# Substitutions in an antibody Fv designed against an archaeal transcription elongation factor

The target was a transcription elongation factor from unclassified Candidatus Bathyarchaeota, possibly a single domain of it.

Target sequence: MGRKRQKVVKIIKKKLPDQYLCPNCGMNTVGIVLHPNEGLARIICSNCSLKQQFPVPENTGPVDAYCIFVDKYYGAQEPPKQ

Starting Fv, numbered sequentially along each chain: VH: QVQLQQSDAELVKPGASVKISCKASGYDDDEYDIHWVKQKPEQGLEWIGYIFIDDGNTKYNEKFKGKATLTADKSSSTAYMQLNSLTSEDSAVYFCKMNTYAYWGQGTTLTVSS VL: DIVMTQSQKFMSTSLGNRVSVTCKASQNIIFFLAWFQQKPGQSPKTLIYSAKRRASGVPDRFTGSGSGTDFTLTINNVQSEDLAEYFCQQLWALPFTFGGGTKLEIK

Predicted starting complex, target first:
Amino acid sequence: MGRKRQKVVKIIKKKLPDQYLCPNCGMNTVGIVLHPNEGLARIICSNCSLKQQFPVPENTGPVDAYCIFVDKYYGAQEPPKQ
Amino acid sequence: QVQLQQSDAELVKPGASVKISCKASGYDDDEYDIHWVKQKPEQGLEWIGYIFIDDGNTKYNEKFKGKATLTADKSSSTAYMQLNSLTSEDSAVYFCKMNTYAYWGQGTTLTVSS
Amino acid sequence: DIVMTQSQKFMSTSLGNRVSVTCKASQNIIFFLAWFQQKPGQSPKTLIYSAKRRASGVPDRFTGSGSGTDFTLTINNVQSEDLAEYFCQQLWALPFTFGGGTKLEIK
Repeated sequence: MGRKRQKVVKIIKKKLPDQYLCPNCGMNTVGIVLHPNEGLARIICSNCSLKQQFPVPENTGPVDAYCIFVDKYYGAQEPPKQ
Repeated sequence: QVQLQQSDAELVKPGASVKISCKASGYDDDEYDIHWVKQKPEQGLEWIGYIFIDDGNTKYNEKFKGKATLTADKSSSTAYMQLNSLTSEDSAVYFCKMNTYAYWGQGTTLTVSS
Repeated sequence: DIVMTQSQKFMSTSLGNRVSVTCKASQNIIFFLAWFQQKPGQSPKTLIYSAKRRASGVPDRFTGSGSGTDFTLTINNVQSEDLAEYFCQQLWALPFTFGGGTKLEIK
């Protein structure tokens, strides 16, 4: 099976309604965009403009991506300076 | 296909500033982040920060706040990293990369020499 | 900062063998780990992301395993072009730190 030498990267997106609770502003304005072929999830809050993009495993659904985001938001905060 | 083209190698004197560019092409989207990574000979890799190309939103490694400033020009798909108050400790190869893990630029060698 | 430890700095193997490169995180990073290959004089190339997901165009003889704190990159049927340094990076919390690297030599 041969490998193509040059490839145009097409970004396929699955955008979902802004329905999720934003941990930053408290409004139900978080939307999710999935890039399944690149293994990425993008999180955007339309109220406070919070934005993150991160890699996800294969077959990650929108609820899974939101839960991962919440875990990252609280778990990925920089530790206090010493 | 996706390509990140970085600006040419720089030779500068201590105390100067330099601005390194990273131009993206071949990616069918404008909502991506560009990460910057420092690599010194015989030393590991250090993550400097990222910038979203579309709105200029940034995050920095605390170690590089004040040293590095990230900017972007969405219309040219180009990210920039300015390094200030250069010392010999800033001599390194600097890479840009798209998103948290994906495509890498070719690297820009910075030499700070008295 | 999350410390990423690659305990083996150098490894040597022969063509066709199987080799495993390890990476340990100082705290739980779930699956937020990437593996990179860097050949001498070149920029890094992404091999694995999300701990186990192979990047496009990477041969299937490269596999990632592990979760939490202990991760492994396995190279089956080692080829001469696999002469490189291999780095892990955690992508869980800022700053996104790298392991110290493992240099693979092929005899």

All structures and binding effects reported here were computed, not measured.

## 1. VL Leu91→Trp

VL Leu91, in CDR-L3, hydrogen-bonded through its backbone to target Lys72. The tryptophan candidate underperformed the starting design in silico and was dropped. The backbone bond persisted, so the contacts did not explain the loss, although the larger ring may have fitted poorly.

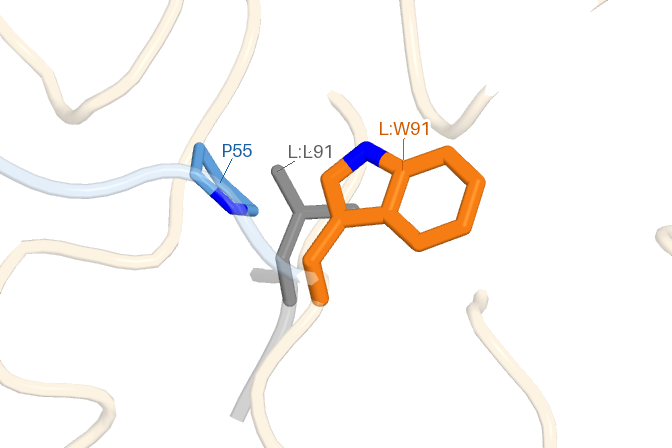
VL Leu91→Trp beside target Pro55, with the old side chain in gray, the new one in orange and the target in blue. Only one of the repeated predictions is pictured each time, with dashes for its possible hydrogen bonds; the text follows the consensus of the predictions, so the two can differ.

## 2. VH Asp29→Ala, VH Tyr101→Lys and VL Phe96→Leu

VH Asp29 (CDR-H1) formed salt bridges with target Lys13 and Arg42 and lay against Ile11. VH Tyr101 (CDR-H3) covered target Leu40 and Pro55 and hydrogen-bonded to the Glu38 backbone, while VL Phe96 (CDR-L3) grazed target Lys72.

This candidate severely underperformed the parent, the best design so far, and was discarded. It could not be placed reliably on the target. Losing an acid and an aromatic ring was plausibly costly, but the three effects could not be separated.

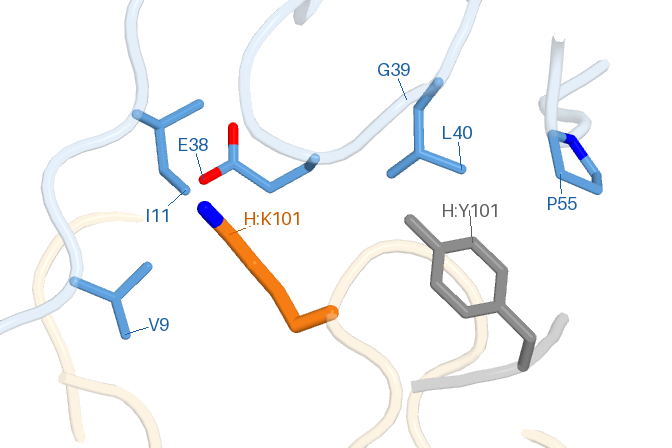
VH Tyr101→Lys, overlaid on the parent's pose near target Glu38, Leu40 and Pro55.

## 3. VL Arg53→Lys

In CDR-L2, VL Arg53 hydrogen-bonded to the backbone of target Pro36 and rested against Glu58. Lysine underperformed by a wide margin, and the parent stood. No dependable binding arrangement emerged. Because the charge was preserved, the broad, flat end of arginine probably offered something that lysine's small amine lacked.

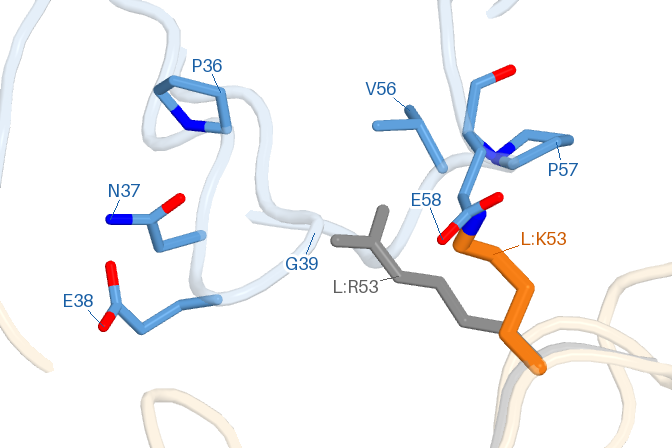
VL Arg53→Lys, overlaid on the parent's pose near target Pro36, Pro57 and Glu58.

## 4. VH Asn57→Gln

VH Asn57, in CDR-H2, had no lasting contact with the target. With glutamine, the candidate outperformed the parent in silico and replaced it.

VH Gln57 hydrogen-bonded to the backbone of target Ser49, probably because an extra methylene brought the amide within reach. Elsewhere, VH Asp28 gained a main-chain hydrogen bond with target Val9, and VH Asp29 lost its packing against target Ile11.

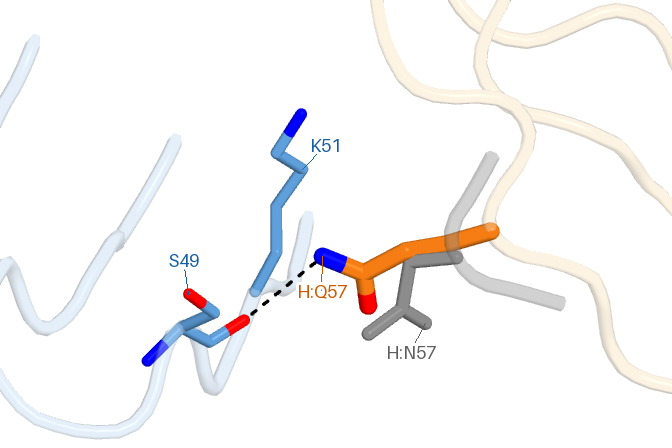
VH Asn57→Gln with target Ser49 and Lys51.

## 5. VH Asp29→Leu

VH Asp29 still paired with target Lys13 and Arg42. The leucine candidate underperformed heavily and was set aside. Leucine found no stable partner, and VH Gln1, Val2 and Gly26 lost their contacts with target Lys7 or Val9. The carboxylate had probably anchored this loop to the basic patch, which a hydrocarbon side chain could not do.

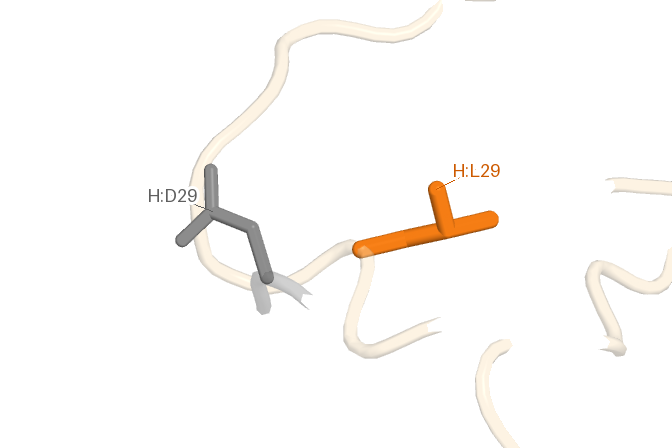
VH Asp29→Leu, with the parent overlaid on the candidate's pose and no target residue near enough to draw.

## 6. VL Ile30→Arg

VL Ile30 sat in CDR-L1 without consistently touching the target. Arginine outperformed it in silico and was carried forward with VH Gln57. The new side chain formed a salt bridge with Asp71 on a target helix, suggesting that its length and charge put an idle position to use.

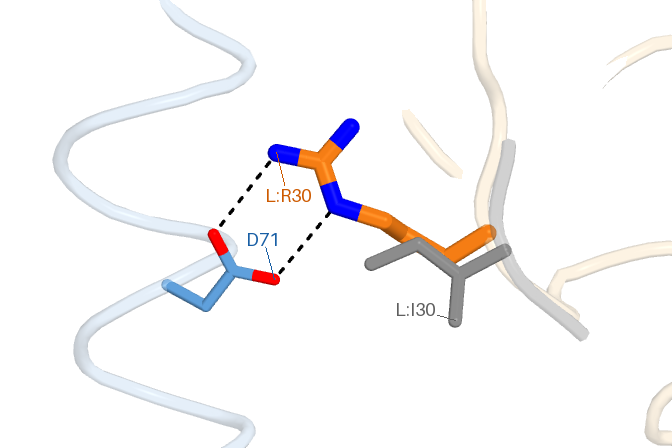
VL Ile30→Arg with target Asp71.

## 7. VH Asp29→Ser, VH Ile53→Leu and VH Gln57→Asn

VH Asp29 bridged target Lys13 and Arg42, VH Ile53 (CDR-H2) had no regular partner, and VH Gln57 bonded to target Ser49. Together the substitutions underperformed the parent, and none was kept.

Neither VH Ser29 nor VH Leu53 engaged the target, and VH Asn57 only brushed target Ser49. Target Arg42 also exchanged its salt bridge with VH Glu31 for one with VH Asp54. Earlier single substitutions suggested that both the lost acid and the shorter amide contributed.

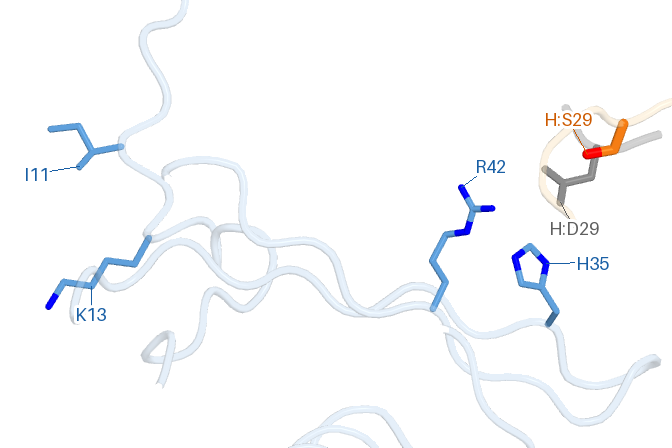
VH Asp29→Ser with target Ile11, Lys13, His35 and Arg42.

## 8. VL Trp92→Phe

VL Trp92 (CDR-L3) lay across target Asp71, Lys72, Gly75 and Ala76, with its backbone bonded to Lys72. Phenylalanine performed about as well in silico, and tryptophan stayed. The smaller ring kept all these contacts except Asp71, so it apparently sufficed. VL Leu94 also picked up target Glu78.

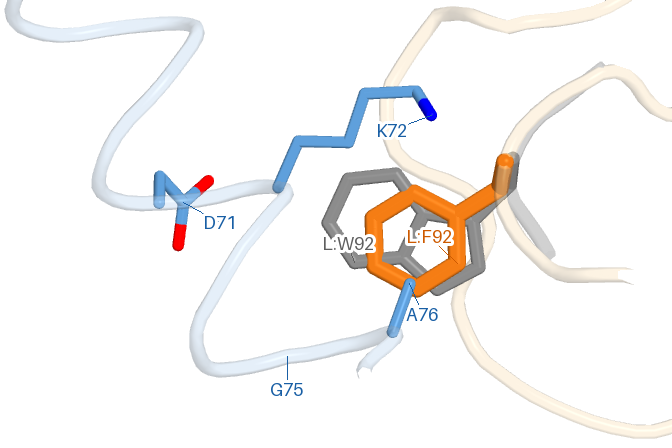
VL Trp92→Phe with target Asp71, Lys72, Gly75 and Ala76.

## 9. VH Asp28→Thr

In CDR-H1, VH Asp28 touched target Val8 and shared a main-chain hydrogen bond with Val9. The candidate came out roughly level with the parent and was not adopted. Threonine lost both contacts, while VL Leu94 met target Glu78. The lost contacts were probably minor or offset by that gain.

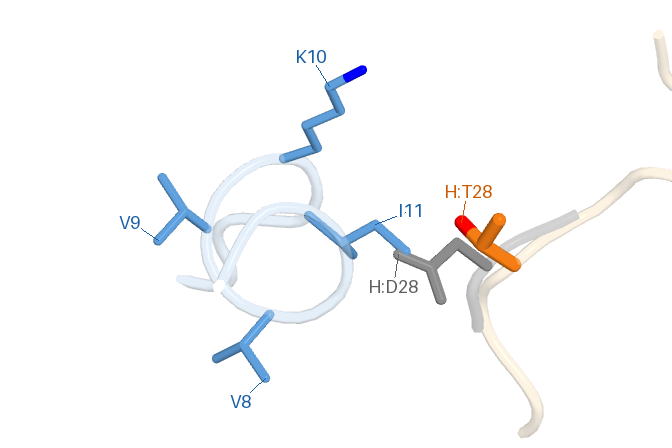
VH Asp28→Thr alongside target Val8, Val9, Lys10 and Ile11.

## 10. VH Asp55→Asn

VH Asp55 (CDR-H2) formed a salt bridge with target Lys51. The amide made little difference in silico, leaving the parent in place. Asparagine only skimmed the lysine, but new hydrogen bonds joined the VH Glu31 backbone to target Lys51 and VH Tyr103 to target Glu38. These bonds, or the neighboring VH Asp54, may have compensated.

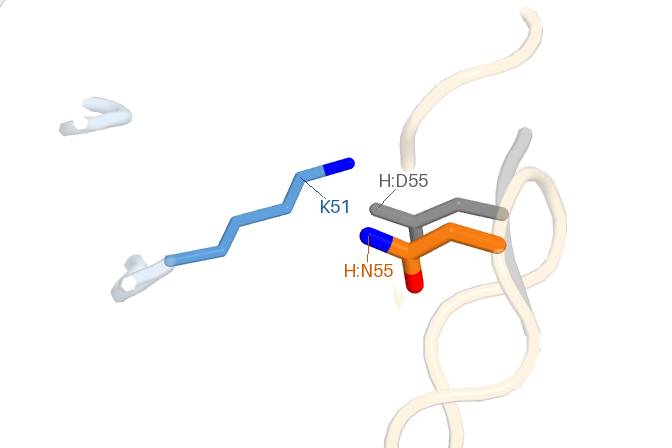
VH Asp55→Asn with target Lys51.

## 11. VH Phe52→Tyr

VH Phe52 (CDR-H2) rested on the target strand carrying Lys51, Gln52 and Gln53. Tyrosine underperformed and was not retained. It gained a hydrogen bond to the backbone of target Gln53 but lost contact with Gln52. The new bond may not have repaid the cost of removing water from the hydroxyl.

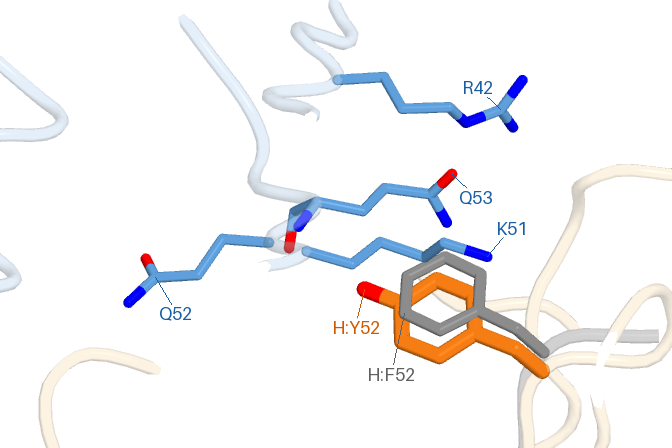
VH Phe52→Tyr with target Arg42, Lys51, Gln52 and Gln53.

## 12. VH Thr100→Leu, VH Ala102→Ser and VL Arg53→Tyr

In CDR-H3, VH Thr100 made only glancing contact with target Leu40, and VH Ala102 had no persistent partner. VL Arg53 still engaged target Pro36 and Glu58. The combination outperformed the parent in silico, and all three substitutions were carried forward.

VH Leu100 nestled against target Leu40, Gln53 and Phe54, although VL Phe32 lost contact with that phenylalanine. VH Ser102 and Asn99 gained hydrogen bonds to target Glu38. VL Tyr53 gave up the bond to target Pro36 and lay against Pro57 and Glu58, suggesting that a flat group could serve there without a charge. Fuller packing and the new polar contacts may both have helped, but no substitution was tested alone.

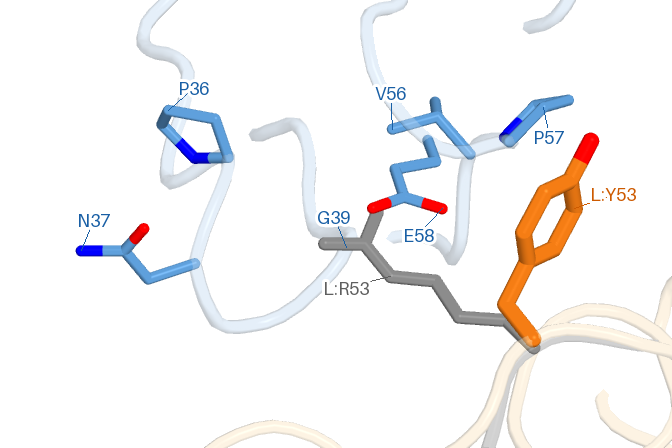
VL Arg53→Tyr with target Pro36, Pro57 and Glu58.

## 13. VH Gln57→Ala, VL Phe32→Lys and VL Leu91→Tyr

VH Gln57 bonded to target Ser49, VL Phe32 (CDR-L1) contacted target Pro55, Ile68 and Lys72, and VL Leu91 now leaned on target Pro55. The candidate greatly underperformed the parent and was rejected.

The prediction yielded no trustworthy complex. Plausible causes, none of them isolated, included a lysine facing nonpolar residues and target Lys72, a bulky ring at VL position 91, and the missing amide.

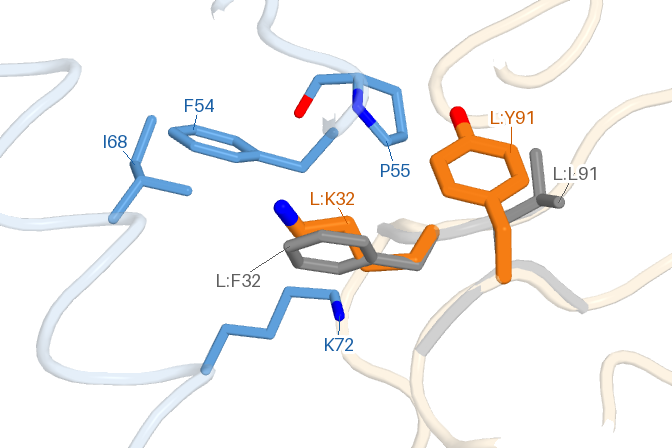
VL Phe32→Lys and VL Leu91→Tyr, overlaid on the parent's pose near target Phe54, Pro55, Ile68 and Lys72.

## 14. VL Trp92→Phe

In the updated parent, VL Trp92 still covered target Asp71, Lys72, Gly75 and Ala76. Phenylalanine again roughly matched tryptophan and was not taken up. Of those contacts it lost only Asp71, supporting the inference that one ring was enough. VH Leu100 gained contact with target Pro55, while VH Asn99 stopped packing against target Gln53.

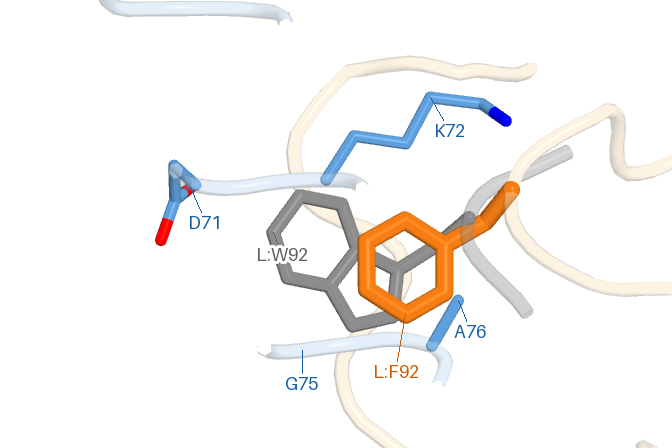
VL Trp92→Phe beside target Asp71, Lys72, Gly75 and Ala76.

## 15. VH Glu31→Asp, VH Phe52→Pro and VL Tyr53→Phe

VH Glu31 (CDR-H1) held target Arg42 through a salt bridge and a backbone hydrogen bond. VH Phe52 covered target Lys51 to Gln53, and VL Tyr53 lay on target Pro57 and Glu58. In silico the candidate was about even with the parent, which was retained.

VH Asp31 kept the salt bridge and VL Phe53 kept the packing, but VH Pro52 scarcely reached target Lys51. VH Asp33 left target Gln53 and replaced VH Asp29 as a partner of target Arg42. VH Gln57 lost its bond to target Ser49, while VH Leu100 added a backbone bond to target Gln53 and contact with Pro55. Gains and losses may have canceled.

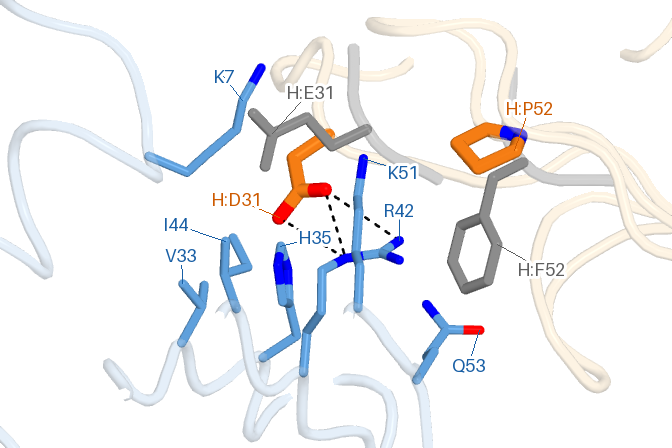
VH Glu31→Asp and VH Phe52→Pro with target Arg42, Lys51 and Gln53.

## Final design

Candidate 12 was the best overall and far outperformed the starting Fv in silico, with a confidently predicted interface. It carried VH Asn57→Gln, Thr100→Leu and Ala102→Ser, together with VL Ile30→Arg and Arg53→Tyr.

Final sequence: VH: QVQLQQSDAELVKPGASVKISCKASGYDDDEYDIHWVKQKPEQGLEWIGYIFIDDGQTKYNEKFKGKATLTADKSSSTAYMQLNSLTSEDSAVYFCKMNLYSYWGQGTTLTVSS VL: DIVMTQSQKFMSTSLGNRVSVTCKASQNIRFFLAWFQQKPGQSPKTLIYSAKYRASGVPDRFTGSGSGTDFTLTINNVQSEDLAEYFCQQLWALPFTFGGGTKLEIK

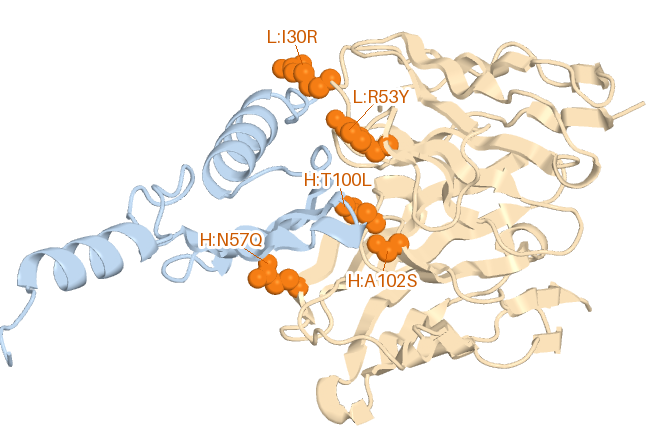
The final complex, with the target in pale blue, the Fv in pale orange and the substituted side chains as orange spheres.

## What the predictions favored

The predictions favored a nonpolar and aromatic core, with VH Leu100 and Tyr101 and VL Phe31, Phe32 and Leu91 covering target Leu40, Phe54, Pro55, Pro57 and Ile68. Around it they favored complementary charges: acids at VH 29 and 31 facing target Arg42, an acid at VH 54 facing target Lys51, and arginine at VL 30 facing target Asp71. Glutamine at VH 57 reached the backbone of target Ser49, while VH Asn99 and Ser102 supplied hydrogen bonds to target Glu38. A flat side chain suited VL 53, and either tryptophan or phenylalanine suited VL 92. The acids at VH 28 and 55 were individually replaceable.

The predictions argued against uncharged replacements for VH Asp29, tyrosine at VH 52, lysine at VL 53 and large rings at VL 91. Lysine in place of VH Tyr101 or VL Phe32 also appeared best avoided, although that evidence came only from combined substitutions.